# Mutational analysis of an antibody Fv designed against a dodecin domain-containing protein

The target was a bacterial dodecin domain-containing protein: MTLLKSIEVVAESDQSWEDAARRGIRIASQTIRNIRSMSVTDFEAVVDGDEIRLFRVHAKIAFAREPMDDGVAR

The starting Fv, numbered sequentially along each chain, was: VH: EVQLVESGGGVVQPGGSLRLSCAVSGFTISSYFMHWVRQAPGKGLDWVSLIRGGGGRTYYADSVKGRFTISRDSSKNSLYLQMNSLRTEDTALYYCAKDNEPSDYVIINTGLIWGQGTMVTVSS VL: DIQMTQSPSSLSASVGDRVTITCRASQSISSNLNWYQQKPGKAPKLLIYVADILESGVPSRFSGSGSGTDFTLTISSLQPEDFATYYCQQYSQLPLTFGPGTKVDIK

Backbone model:
């Protein structure tokens, strides 16, 4: 039986929201196996003066978690 | 081996200042989010502040905002907490803590690795 | 701020007992939950992260479960070294917040 679970992350980039999302996945993958998808809930920009200084995404990362003795996914 | 050693605690009067230090070894401090967490005697755990590995962005609990400043010195592999305008409710054992995984641009942690703490007592 | 509660606040148990500690968040935190063990005079030690992943070196008698608002730490067969205070901690949003702790004592 495969269980889908999620964690919430806040990821930032000085380049773009796309890059922020990619960083979020990269960091999460260091500890979480079987990442299946990312759902971005909010795009945010931190503004300084008349320029965007940071691109921020709020996201949920979905991953598969399997029970022991049923072919544990890693 | 990861080690975090806090120092700089002591007894001060209300309104006073202290600077806490945390010397780390076994990892590069600028690669991780670093935290201060405190525990009043006989009480639970209370998050104080964090600093981002890259770029030095900082965040504070509302109870300390404007009074405490977290910083680091990468050349000394050390974390600091400058505490100003201390109050009796700031009395606690202050822990330096490291995020479990490197995270340069992700603000969310997957656990903390703790030092042994340094005691701060604020009393008249 | 997300408030964390724990139940029970304390319990007494014998070596070999199955112990269950619950943690509840005031709003959904998905699986953004850590568990710590703290022995008297010592720093907290990470046991479990992402609600149910054991930290390296943690004995397999420890397990975590739950998502959303309700979480459980289970010790399947209590050992003498497990008498400590256990804290849950959310990291869904800042400020990071901890549960008030559950003290596990020898019966």

All structures and binding effects described here were predicted by computation, and none was measured.

## 1. Heavy 102 and light 32

The first variant combined P to S at heavy position 102 with N to S at light position 32. The proline had grazed target I27 and Q30, while the asparagine lay against target I7 and E8 and hydrogen-bonded to the E8 backbone.

The pair was predicted to be severely damaging, and the starting design remained the parent. No reliable complex could be modelled. Serine may have been too short to reach the target backbone, although losing the proline could also have loosened CDR-H3.

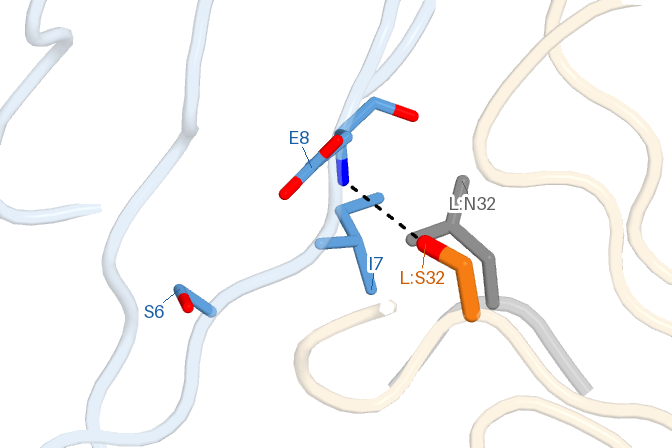
N to S at light position 32, with the old side chain in gray, the new one in orange and target S6, I7 and E8 in blue. In every panel, a dashed line is a polar contact in that particular model; the text follows the consensus of the predictions, so the two can differ.

## 2. Heavy 106 and light 53

V to Q at heavy position 106 was paired with I to H at light position 53. The valine had nestled between target strand residue A11 and helix residues R23, G24 and I27; the isoleucine only brushed target T31.

This variant was a far poorer predicted binder and was dropped. Its placement on the target was uncertain, but a longer, polar glutamine plausibly fitted badly in the valine's niche.

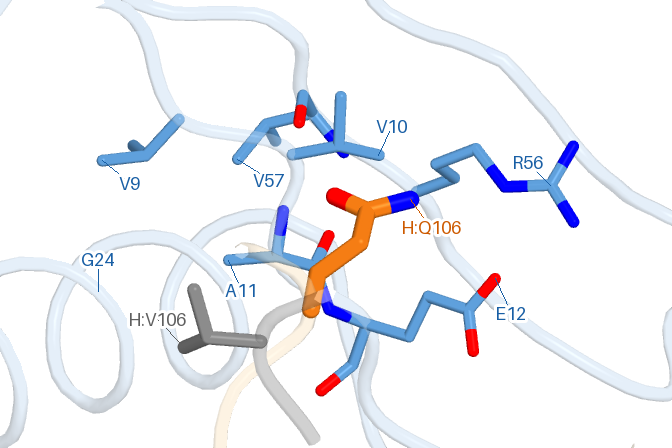
V to Q at heavy position 106, overlaid on the parent's pose, near target V10, A11, E12 and G24.

## 3. Heavy 101

A single mutation, E to T at heavy position 101, replaced a CDR-H3 glutamate that had rested against T31 of the target helix.

The predicted effect was positive, and the variant became the parent. Threonine made only glancing contact with target I27 and T31, while heavy Y105 lost its packing against target E12 and light G66 its hydrogen bond to target K5. These contacts did not explain the gain; removing a charge with no salt-bridge partner may have helped.

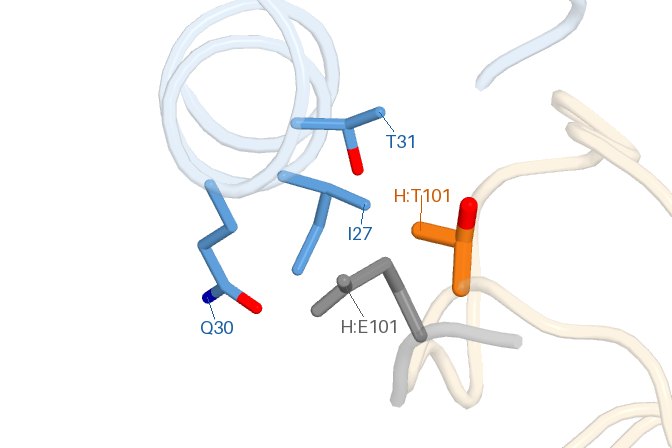
E to T at heavy position 101, beside target I27, Q30 and T31.

## 4. Heavy 101 and light 31

This variant carried T to V at heavy position 101 and S to T at light position 31. Heavy T101 had skimmed target I27 and T31, and light S31 had hydrogen-bonded to the backbone of target S6 through both its main chain and its side chain.

Together the mutations were predicted to weaken binding greatly, and neither was kept. With no dependable model of the complex, the cause remained unresolved. Both changes were conservative, though threonine's branching might have hindered the backbone pairing at light 31.

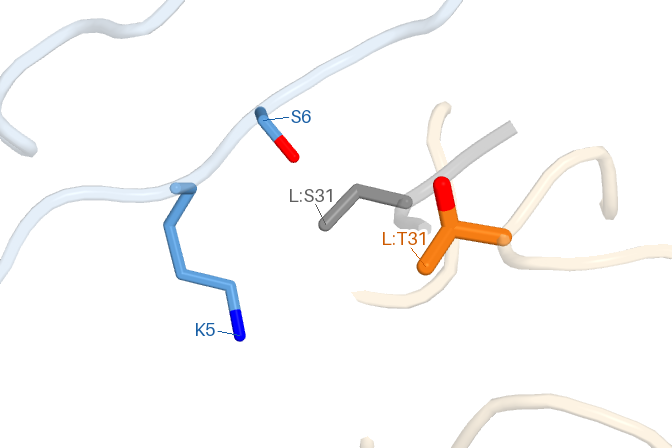
S to T at light position 31, with target K5 and S6.

## 5. Heavy 107 and light 91

I to F at heavy position 107 accompanied Y to W at light position 91. The isoleucine had paired its backbone with that of target V10, whereas the tyrosine had no persistent target contact.

The combination was predicted to be advantageous, and both mutations were carried forward. Phenylalanine preserved the backbone bond, tryptophan reached target I7, and heavy Y105 again lay against target E12. The larger indole probably covered more of the strand's hydrophobic surface, but the two contributions were not separated.

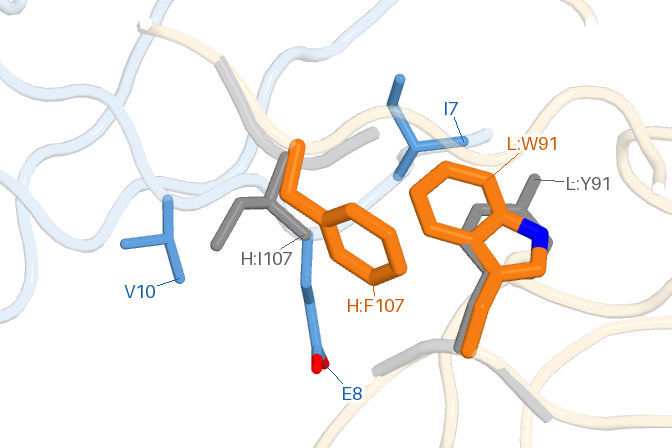
I to F at heavy position 107 and Y to W at light position 91, with target I7, E8 and V10.

## 6. Heavy 108 and light 52

The mutations here were I to Y at heavy position 108 and D to S at light position 52. The isoleucine had contacted target V9, I27 and A28, and the aspartate had formed salt bridges with target K5 and R65.

The result was a poorer predicted binder, so the parent stood. Tyrosine added contact with target I7 and a hydrogen bond to T31, but serine scarcely reached target K5. Losing the salt bridges may have outweighed anything the ring offered.

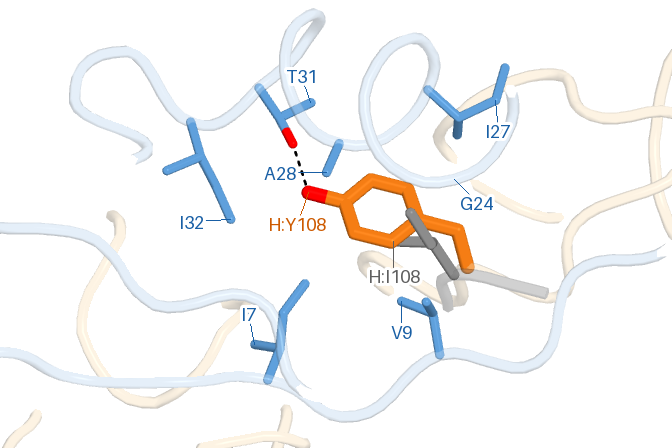
I to Y at heavy position 108, among target I7, V9, I27, A28 and T31.

## 7. Heavy 106 and light 50

V to D at heavy position 106 was combined with V to I at light position 50. The heavy-chain valine had sat among target A11, R23, G24 and I27, and the light-chain valine against target I7.

The predicted effect was strongly negative, and the variant was set aside. Aspartate hydrogen-bonded to the target backbone at E12 and G24 but retained packing only with A11, and heavy Y105 lost its backbone bond to target E12. Light I50 additionally reached target I32, and heavy D104 gained a salt bridge with target R23. Burying a carboxylate probably cost more than these contacts returned.

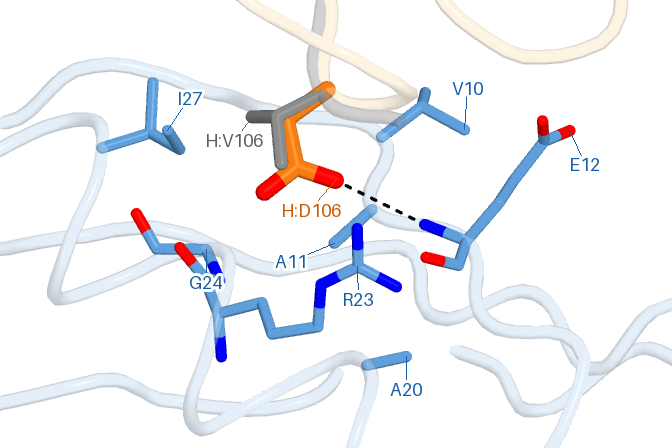
V to D at heavy position 106, with target A11, E12, R23, G24 and I27.

## 8. Heavy 106

V to E at heavy position 106 altered the same valine, between the target's strand and helix, on its own.

It was predicted to be highly damaging and was not retained. Glutamate still met target A11, R23 and I27, and heavy T101 gained a hydrogen bond to target T31. However, heavy S103 lost its packing against target I27, and heavy Y105 both its packing and its backbone bond with target E12. As with aspartate, a charge in this niche appeared to disturb the adjacent strand pairing.

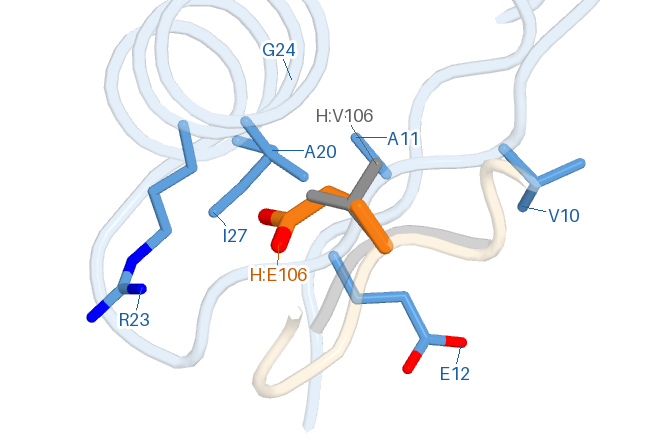
V to E at heavy position 106, with target A11, E12, R23, G24 and I27.

## 9. Light 31

S to M at light position 31 replaced the serine whose hydroxyl and main chain both bonded to the backbone of target S6.

The mutation was predicted to be tolerated without clear benefit, leaving the parent unchanged. Methionine kept the main-chain bond and lay along target K5 and F63; light S30 bonded to target S6, and light Y49 met target T31. These gains seemingly offset the loss of the hydroxyl's bond and of the salt bridge from light D52 to target K5.

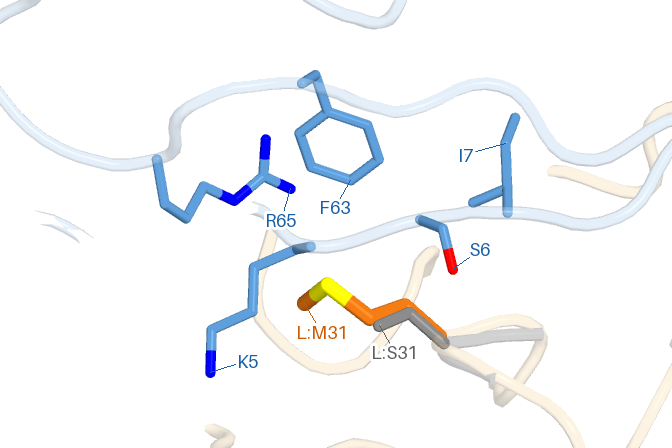
S to M at light position 31, near target K5, S6, F63 and R65.

## 10. Light 32

N to F at light position 32 removed the amide that had fitted against target I7 and E8 and bonded to the E8 backbone.

This alone was predicted to weaken binding sharply, and the parent was kept. No trustworthy bound arrangement emerged. Phenylalanine's side chain cannot supply that hydrogen bond, and its ring may also have crowded the strand.

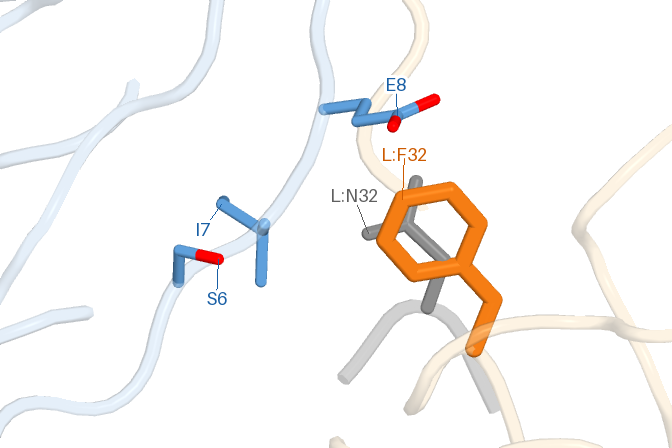
N to F at light position 32, beside target S6, I7 and E8.

## 11. Heavy 102 and light 50

P to T at heavy position 102 came with V to H at light position 50. The proline had made marginal contact with target I27 and Q30, and the valine had leaned on target I7.

The predicted effect was neutral, and neither mutation was adopted. Threonine hydrogen-bonded to target Q30, while histidine touched target I7 and I32 and bonded to T31. Heavy Y105 and I108 also reached target S13 and I7, respectively. The new hydrogen bonds may merely have repaid the cost of displacing water.

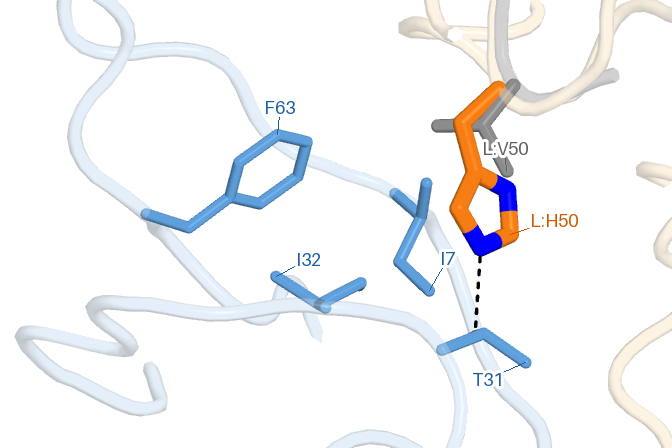
V to H at light position 50, among target I7, T31, I32 and F63.

## 12. Light 29 and light 32

Two CDR-L1 mutations were made together: I to A at light position 29 and N to H at light position 32. The isoleucine had hardly contacted target E8, whereas the asparagine engaged target I7 and E8, including the latter's backbone.

The variant was a much poorer predicted binder and was discarded. It could not be placed on the target with confidence. Alanine may have left the loop less well supported, but the similar outcome of every replacement of light N32 suggested a need for asparagine's particular size and bonding geometry.

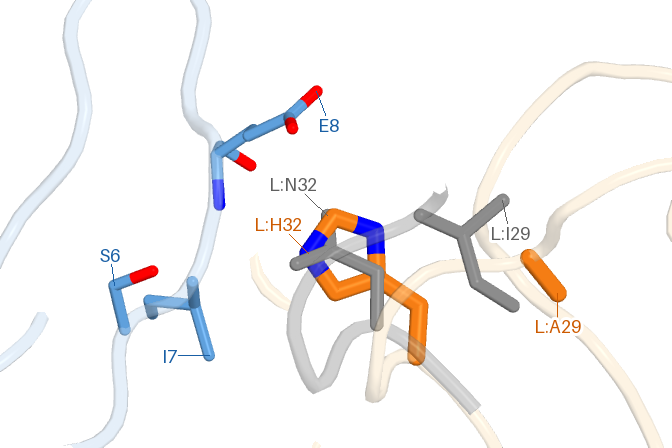
N to H at light position 32 and I to A at light position 29, with target S6, I7 and E8.

## 13. Heavy 52 and light 31

R to Y at heavy position 52 was joined by S to D at light position 31. The arginine had formed a salt bridge with target E12, and the serine had bonded to the backbone of target S6.

These mutations were predicted to strengthen binding, and the variant became the parent. Tyrosine rested against target E12 and hydrogen-bonded to it, although heavy Y105 lost its packing there. Aspartate preserved the bonds to target S6 and added packing and a salt bridge with K5. Matching that lysine's charge while keeping the backbone pairing was a plausible benefit, though neither mutation was tested alone.

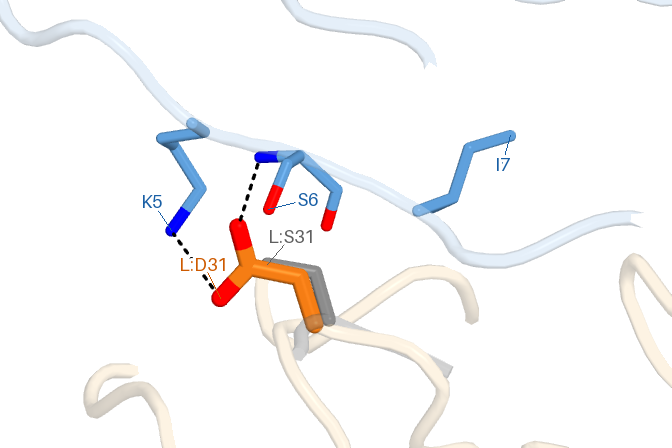
S to D at light position 31, with target K5, S6 and I7.

## 14. Heavy 52 and light 52

This variant contained Y to I at heavy position 52 and D to L at light position 52. The tyrosine had contacted and hydrogen-bonded to target E12; the aspartate had paired with the charges of target K5 and R65.

A large negative effect was predicted, and the parent stayed. Isoleucine only grazed target E12, and leucine touched target K5 without either salt bridge. Light G66 gained a backbone hydrogen bond to that lysine, while light V50 lost its packing against target I32. Hydrocarbon side chains were probably poor partners for these charged sites.

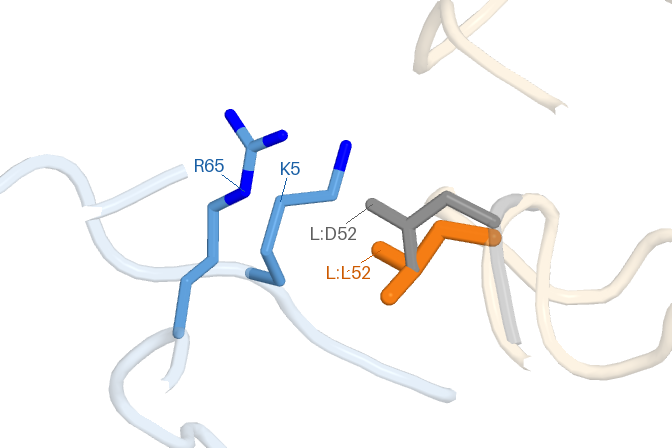
D to L at light position 52, beside target K5 and R65.

## 15. Light 31

D to P at light position 31 replaced the aspartate that formed a salt bridge with target K5 and bonded to the backbone of target S6.

Proline was predicted to be very damaging and was rejected. It touched target S6 and I7 but made none of those polar interactions. Light S30 also lost its hydrogen bond to target E8, and light N32 its packing against target I7. Since methionine had been tolerated here, proline's missing backbone NH and rigid ring were the likely causes.

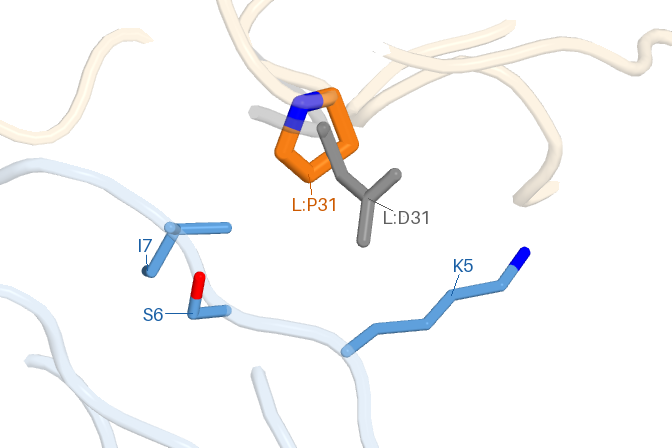
D to P at light position 31, with target K5, S6 and I7.

## The final design and the target's preferences

Variant 13 ranked highest and was a far better predicted binder than the starting design: VH: EVQLVESGGGVVQPGGSLRLSCAVSGFTISSYFMHWVRQAPGKGLDWVSLIYGGGGRTYYADSVKGRFTISRDSSKNSLYLQMNSLRTEDTALYYCAKDNTPSDYVFINTGLIWGQGTMVTVSS VL: DIQMTQSPSSLSASVGDRVTITCRASQSISDNLNWYQQKPGKAPKLLIYVADILESGVPSRFSGSGSGTDFTLTISSLQPEDFATYYCQQWSQLPLTFGPGTKVDIK

It carried heavy Y52, T101 and F107 together with light D31 and W91, and its interface was modelled with confidence.

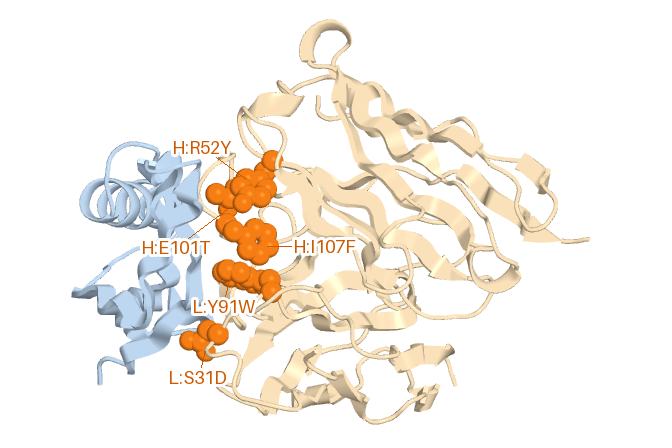
The whole final complex, with the target in pale blue, the binder in pale orange and side chains differing from the start as orange spheres.

The predictions favored a binder that hydrogen-bonded along the backbone of the target strand: light 31 to S6, light N32 to E8, heavy 107 to V10 and heavy Y105 to E12. Beside these bonds they favored nonpolar cover, with a compact valine at heavy 106 and isoleucine at heavy 108 between strand and helix, and light V50 and W91 over target I7. The target's charges were best met by acidic residues at light 31 and 52, near K5 and R65, and by polar partners for E12, here heavy Y52 and R57. At heavy 101, neutral threonine was preferred to glutamate.

The clearest changes to avoid, by these predictions, were an acidic residue at heavy 106, proline at light 31 and replacement of light N32. Paired mutations also cautioned against glutamine at heavy 106 and loss of the charge at light 52. Extra contacts alone did not assure better predicted binding, particularly when backbone bonds or salt bridges were given up in exchange.